Researcher: What surface of the target does this minibinder cover?

Modeller: The target is the UPF0215 protein Mcup_0002 from Metallosphaera. Two binder helices lie across a target helix and the strand beside it, a surface of aromatic and aliphatic side chains with charged residues around them. Every structure and outcome here is predicted, and none is measured.

Researcher: The target sequence is MLISGVDDGFFPLSYKGGKGKSPLVVTLFEDLAFKDVNLGFITVDGSDAKEAFCKINWGVTTIFDGVTFAGFNYIIPDKNYIIFYGYRPNVAKVKLALDKHFHDDREEKIISILERLVRIESRWGPVYLYTDLDLTLARNLIDKYQVLSKYPEPIRYAHVIGKALGHWHARC

The starting binder is MSKKDKKKEKKDKKELKEAVKAFKKAVKNWKGKSLKEIAIEIAKIFMKFGFDNEDKEDRLAKAIVKEFEKIKKK

Structure prediction before any mutation:
């Protein structure tokens, strides 16, 4: 079975408001084995993350580390996805931040997902999912990939790669 | 800091040193490598050393960045 994970990378605070780019990292796992990775770059607080993801993904079931990437850039997946949170987001705080800084339809899309996260018990404590998969299937996939921590391996790998490459890219 | 905590930190520091050493070897000729190839090497290091908490992951990422800077100057 092939599955992907998505996370962004590190970026300096000076990039806020569209002033720089951060990595978007899409990993590929075959069963529990890391197989491949693709990279894109997305605008911090921009609206280009979905397009970047579409160019570099493998069209397989994908775990997303949240709905937002590189600040308040965002990806609303089309199909075969799990939006994953290891914690319950503070929806009111996110809404206030979006109200202050953004005047497009991203707030409605992001908040809608955050309000519809489903709490799932896991071996590592509760997790919060928004998914178009059967919930039993999604729970089993999350459980299978929670190997060393609460965070599934596909997004753990994406996180570490994105952090390292984001730091490297920013120093250039 | 307890005796167990001191032993764990010494083990973690040794593991970090070995991870950085493996990374240096893997990316010796990084200028001939794509960003994707470098990302794969990072993933291999992460998999091999199995870091299981945010502090260890952050320390590895910072050490990798430091090695990138040294390599870029060559």
């Amino acid at each position: 079975m092939l599955i992907s994970g998505v996370d962004d990378g590190f970026f300096p605070l000076s990039y806020k408001g569209g002033k720089g780019k951060s990595p978007l990292v899409v990993t590929l796992f075959e069963d529990l084995a890391f197989k491949d990775v693709n990279l894109g770059f997305i605008t911090v607080d921009g609206s280009d993350a979905k397009e970047a993801f579409c160019k570099i993904n493998w069209g397989v079931t994908t775990i997303f580390d949240g709905v937002t990437f590189a600040g308040f850039n965002y990806i609303i997946p089309d199909k075969n996805y799990i939006i994953f949170y290891g914690y319950r987001p503070n929806v009111a705080k996110v809404k206030l931040a979006l109200d202050k800084h953004f005047h497009d339809d991203r707030e409605e899309k992001i908040i809608s997902i955050l309000e519809r996260l489903v709490r799932i018990e896991s071996r590592w404590g509760p997790v919060y999912l928004y998914t178009d998969l059967d919930l039993t299937l999604a729970r089993n996939l999350i459980d299978k990939y929670q190997v060393l921590s609460k965070y599934p391996e596909p997004i753990r790998y994406a996180h570490v790669i994105g952090k390292a490459l984001g730091h490297w890219h920013a120093r250039c | 800091m307890s005796k167990k905590d001191k032993k764990k930190e010494k083990k973690d520091k040794k593991e970090l040193k070995e991870a950085v050493k493996a990374f240096k070897k893997a990316v010796k000729n990084w200028k001939g490598k794509s960003l994707k190839e470098i990302a794969i090497e990072i993933a291999k290091i992460f998999m091999k050393f199995g870091f299981d908490n945010e502090d260890k992951e952050d320390r590895l990422a910072k050490a990798i960045v430091k090695e990138f800077e040294k390599i870029k100057k060559k």

Each round edits the incumbent, the best design so far. What comes of L to P at position 35 and M to A at position 47, both in helix 2?

Modeller: Predicted binding is about the same, so the incumbent stays. Position 35 keeps target F41 but loses W168, position 47 keeps target Y157 but loses F34, and binder I42 loses target L165. Those hydrophobic contacts seem dispensable here.

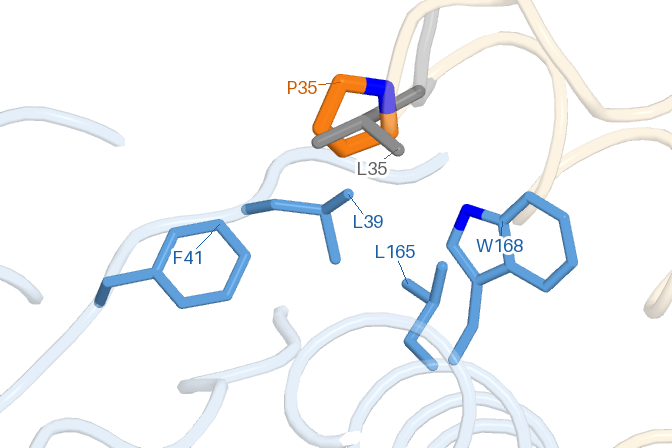
L to P at position 35 near target F41 and W168, with the old side chain gray, the new one orange and target residues blue. Dashes in these pictures mark polar contacts in a single prediction; the discussion ignores those that don't recur across predictions.

Researcher: And K to W at position 36 with A to V at position 43, also in helix 2?

Modeller: The pair is predicted to bind far worse, and the binder has no reliable placement. K36 forms a salt bridge to target D36 and a hydrogen bond to N38, while A43 sits against target F34 and Y157. Tryptophan removes the charge and valine may crowd the aromatics, so either could be responsible.

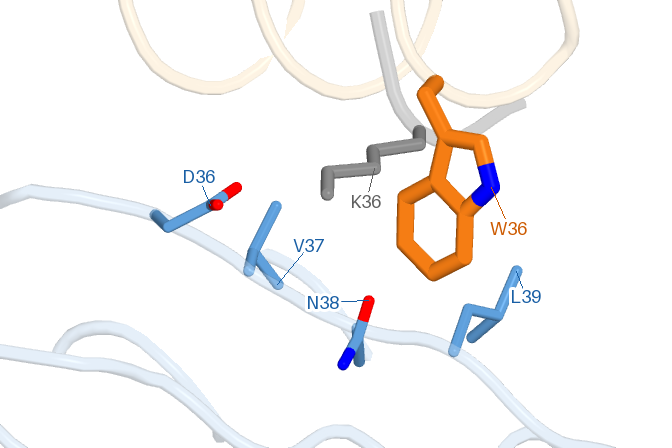
K to W at position 36 beside target D36, V37 and N38.

Researcher: What about K to L at position 72, in helix 3?

Modeller: The modelled interface holds level. Lysine lies along target W168 and C172, which leucine only grazes, while binder E69 gains a salt bridge to target R171. The incumbent keeps lysine.

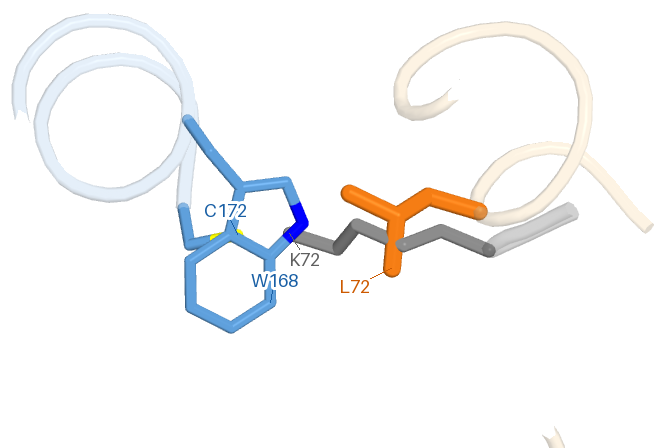
K to L at position 72 near target W168 and C172.

Researcher: D to E at position 58, in helix 3?

Modeller: Predicted binding hardly moves, and the edit is dropped. Both acids form a salt bridge with target K163, so the extra length seems unimportant.

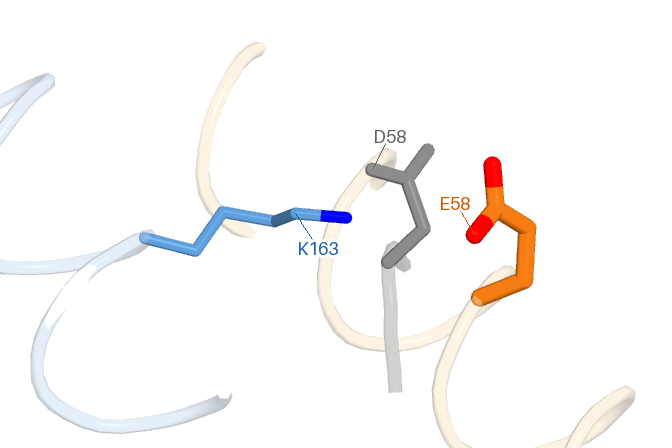
D to E at position 58 beside target K163.

Researcher: F to V at position 46, in helix 2?

Modeller: This is predicted to strengthen binding and becomes the incumbent. Phenylalanine touches target R156, Y157 and V160, and valine keeps only Y157 and V160. The smaller side chain may let the helices settle together, though the contacts alone don't explain the gain.

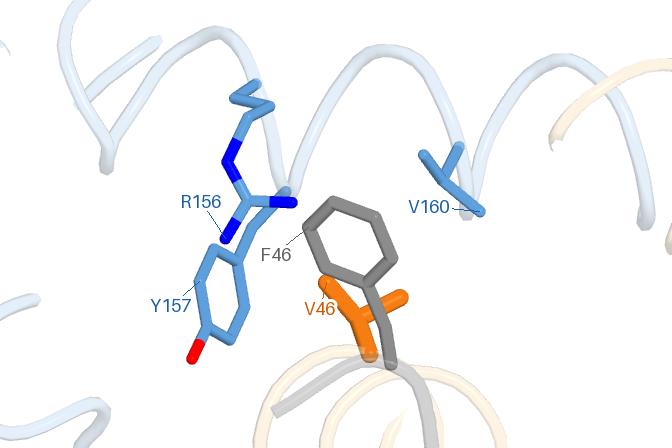
F to V at position 46 beside target R156, Y157 and V160.

Researcher: L to I at position 35?

Modeller: It makes little difference to predicted binding, so leucine stays. Isoleucine keeps target F41 and trades W168 for L39 and L165, one set of hydrophobic neighbours for another.

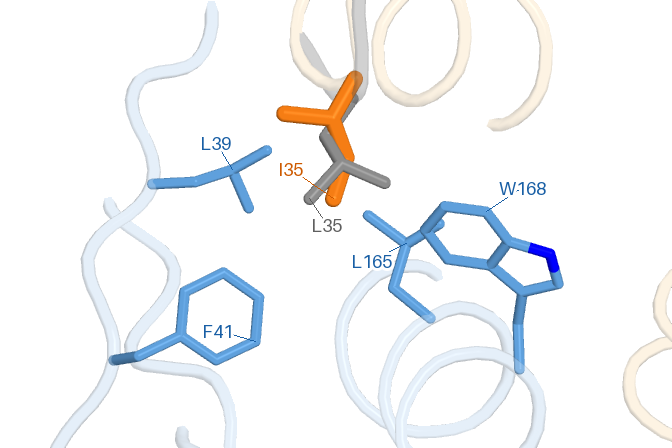
L to I at position 35 among target L39, F41, L165 and W168.

Researcher: K to M at position 36 with E to V at position 57, in helix 3?

Modeller: The modelled interface deteriorates sharply, leaving the binder's position uncertain. Methionine cannot reproduce the lysine's links to target D36 and N38, and valine cannot make the glutamate's hydrogen bond to target H159. Binder K36 is replaced in both large setbacks so far, but never alone.

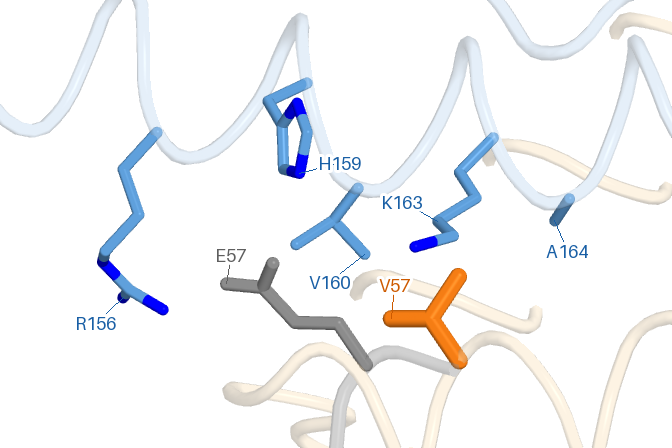
E to V at position 57 near target R156, H159 and V160.

Researcher: I to F at position 40, in helix 2, with A to I at position 61, in helix 3?

Modeller: The design is predicted to bind about as well, and neither edit is kept. Binder I40 only skims target D36 and V37, whereas phenylalanine rests on both and on F34. Isoleucine at 61 adds target V160 to K163. There is room for both, but more contact brings no evident benefit.

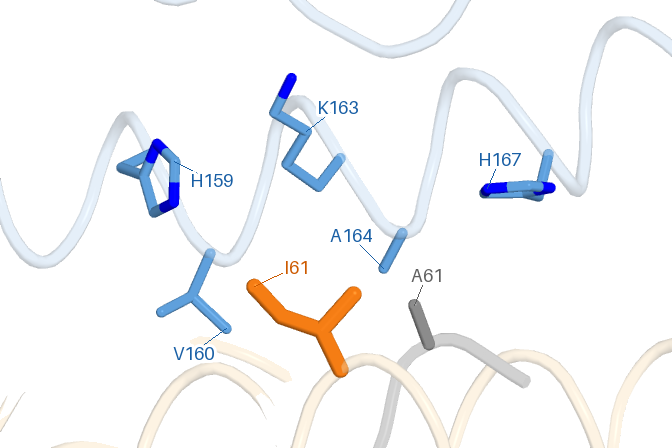
A to I at position 61 near target V160 and K163.

Researcher: I to L at position 42 and A to M at position 43, in helix 2?

Modeller: Together they are predicted to weaken binding. Leucine keeps target I161 and L165, while methionine reaches beyond target F34 and Y157 to F29 and I161. Crowding at 43 would fit both this and the earlier valine, although neither edit comes alone.

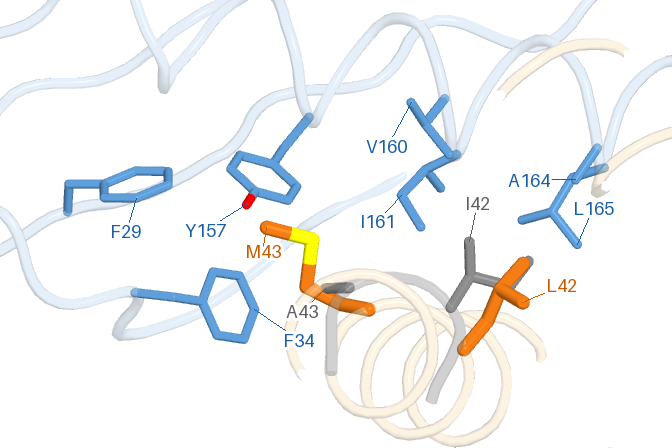
A to M at position 43 and I to L at position 42, with target F29, F34, Y157, I161 and L165.

Researcher: E to L at position 57 and A to F at position 61?

Modeller: This variant is predicted to bind worse. Leucine gives up target H159 and V160 and just brushes K163, while phenylalanine spreads over target K163, A164 and H167. Binder K36 also loses its hydrogen bond to target N38. The missing polar links may matter, but the ring could share the blame.

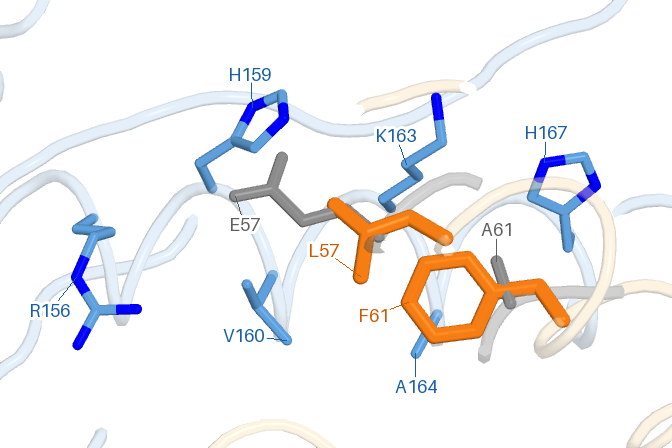
A to F at position 61 and E to L at position 57, with target H159, V160, K163 and H167.

Researcher: K to M at position 33, in the loop before helix 2?

Modeller: The modelled interface is no better or worse, and the incumbent stands. Neither side chain makes lasting contact with the target. Binder D58 gains a hydrogen bond to target H159, to no apparent effect.

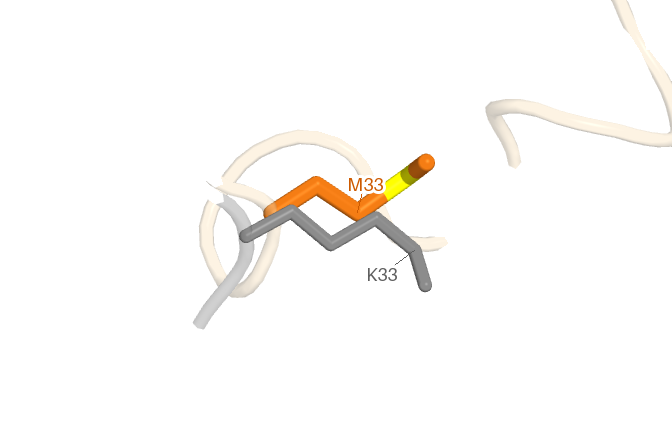
K to M at position 33, with no target residue close enough to draw.

Researcher: A to W at position 39, in helix 2, with D to Q at position 58?

Modeller: They are predicted to weaken binding greatly, and no dependable complex emerges. Binder A39 faces target L39, where a large ring may not fit. Glutamine also removes the charge that pairs with target K163, and this round cannot separate the two effects.

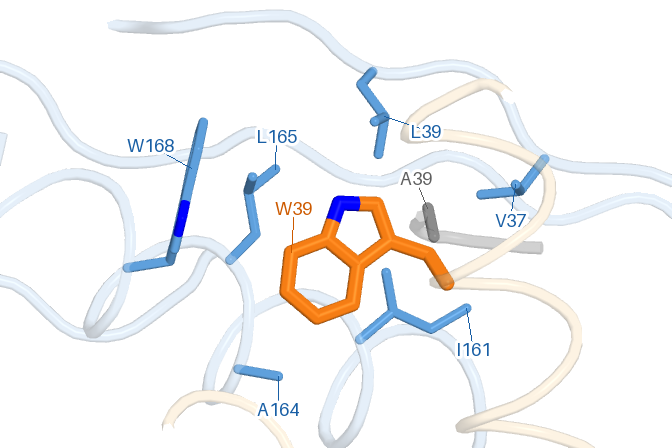
A to W at position 39 near target V37, L39 and I161.

Researcher: A to S at position 61?

Modeller: Predicted binding is essentially unchanged, so alanine stays. Serine is similarly small and leans on target K163 in the same way, with no new hydrogen bond from its hydroxyl.

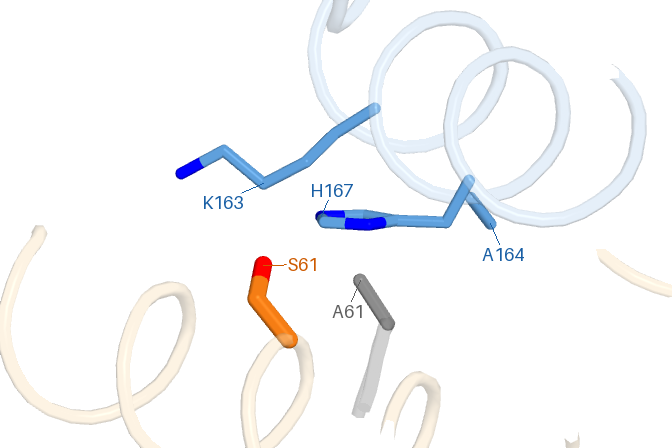
A to S at position 61 near target K163, A164 and H167.

Researcher: I to M at position 64 and V to Q at position 65, in helix 3?

Modeller: The modelled interface improves, and both edits enter the incumbent. Position 64 stays on target A164. Position 65 leaves target H167 and R171 for F10, A164 and G166, and the glutamine hydrogen bonds to the backbone of K163. That bond is a plausible cause, but neither edit is isolated and other contacts shift too: binder E54 reaches target Y151, while binder F51 loses its backbone hydrogen bond to target R156.

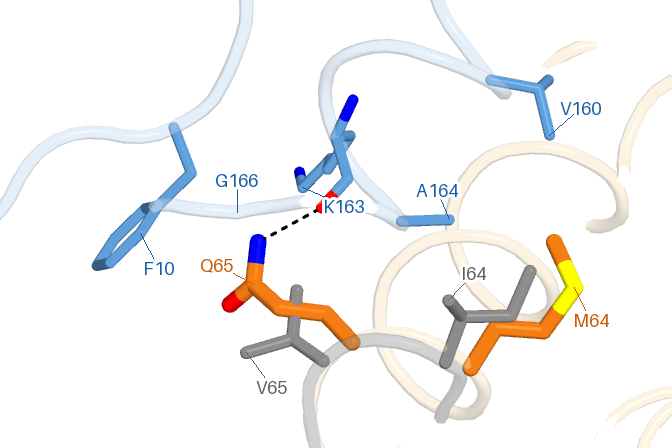
V to Q at position 65 and I to M at position 64 near target F10, K163 and A164, with the old binder laid onto the new pose.

Researcher: A to W at position 39, on its own?

Modeller: The binder is predicted to bind far worse and again cannot be placed reliably. Alanine makes only glancing contact with target V37, L39 and I161, yet apparently leaves too little room for tryptophan. This edit alone could account for the earlier setback, so the effect of glutamine at 58 remains unknown.

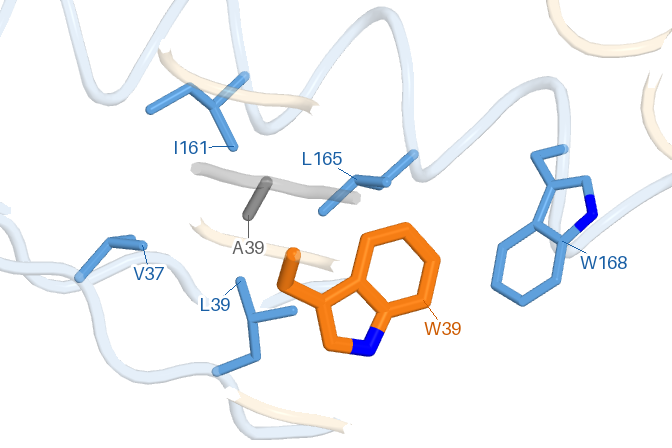
A to W at position 39 among target V37, L39, I161, L165 and W168.

Researcher: W to V at position 30, in the loop, with K to L at position 72?

Modeller: Predicted binding stays much as it is, and neither is carried forward. Valine loses the tryptophan's contact with target W168. Leucine keeps W168 and adds target R171, including a backbone hydrogen bond. The loss and gain may cancel, or both may be minor.

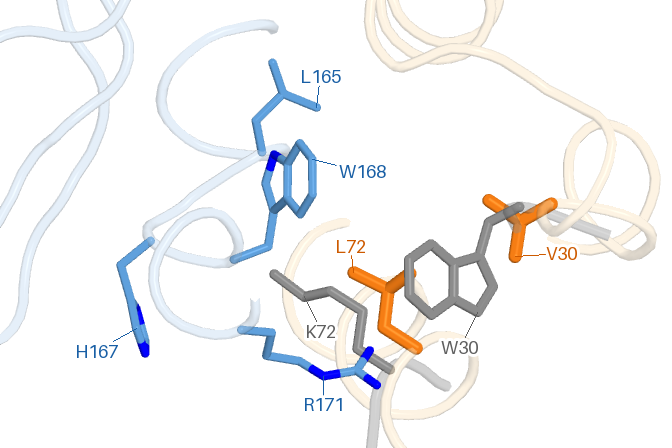
K to L at position 72 and W to V at position 30 near target W168 and R171.

Researcher: L to R at position 35 and I to R at position 40?

Modeller: The modelled interface deteriorates severely, with no trustworthy arrangement of the chains. Binder L35 nestles among target L39, F41, W168 and H169, while binder I40 lies at the edge near target D36 and V37. A charge in the largely hydrophobic site at 35 is the likelier problem, though the edits come together.

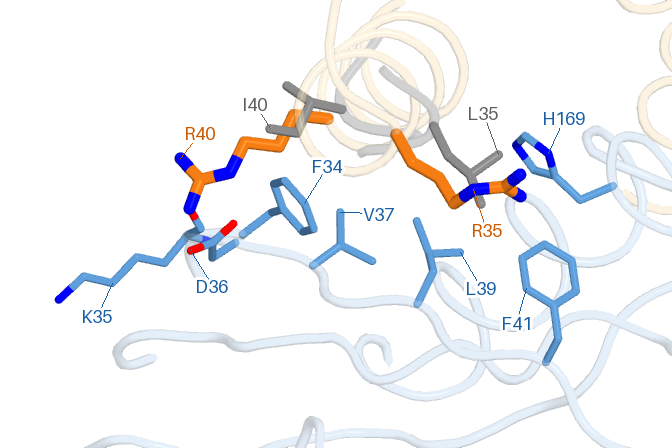
L to R at position 35 and I to R at position 40 near target D36, L39 and F41, with the variant laid onto the earlier design's pose.

Researcher: M to E at position 47 and Q to N at position 65?

Modeller: The pair is predicted to bind better and becomes the incumbent. Position 47 moves from target F34 to Y157. The shorter amide at 65 touches target F11 and A164, and its hydrogen bond shifts from the backbone of K163 to that of A164. Binder K62 also reaches target F11. Asparagine may fit more closely, but the glutamate could contribute.

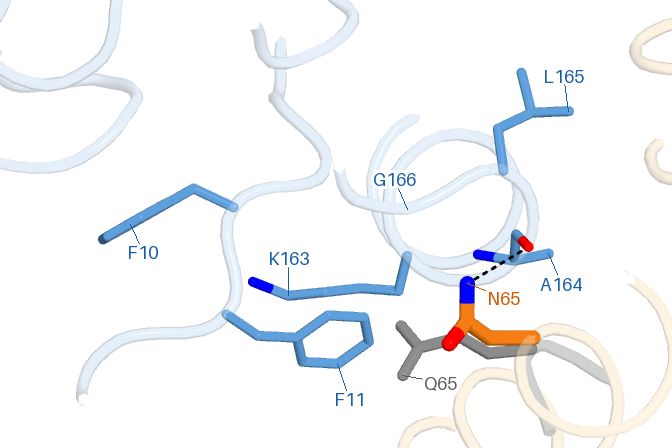
Q to N at position 65 near target F10, F11, K163 and A164.

Researcher: Which design is best overall?

Modeller: That last incumbent, which is predicted to bind far better than the start and has a confidently modelled interface. It carries F to V at position 46, M to E at position 47, I to M at position 64 and V to N at position 65.

Its sequence is MSKKDKKKEKKDKKELKEAVKAFKKAVKNWKGKSLKEIAIEIAKIVEKFGFDNEDKEDRLAKAMNKEFEKIKKK

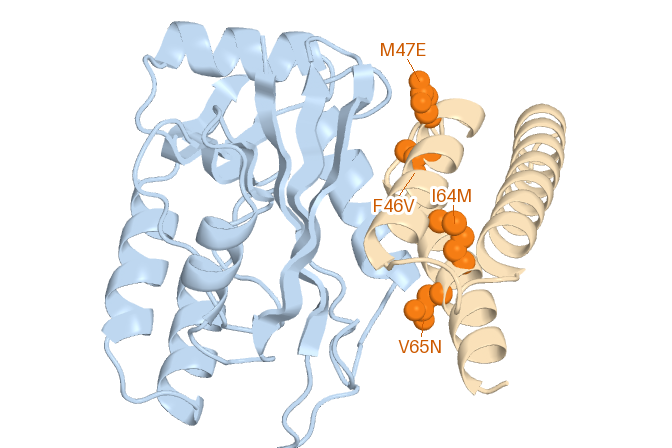
The final complex, with the target pale blue, the binder pale orange and side chains that differ from the start as orange spheres.

Researcher: What does this target want from a binder?

Modeller: The predictions favor a compact hydrophobic core, with binder I42, A43 and V46 covering target F34, Y157, V160, I161 and L165, and binder L35 and F68 meeting target W168. Valine does better than phenylalanine at 46, and alanine suits 39 and probably 43.

Around that core they favor an amide at binder position 65 that reaches the target backbone, alongside M64 and E47, though these are only seen in paired edits. With the same caveat, they favor keeping binder K36 for target D36 and N38, and binder E57 for target R156 or H159. Binder positions 33 and 72 are more forgiving.

The clearest thing to avoid is tryptophan at binder position 39. The predictions also lean against enlarging 43, putting a charge at 35, or replacing the charged residues at 36 and 57 with hydrophobic ones.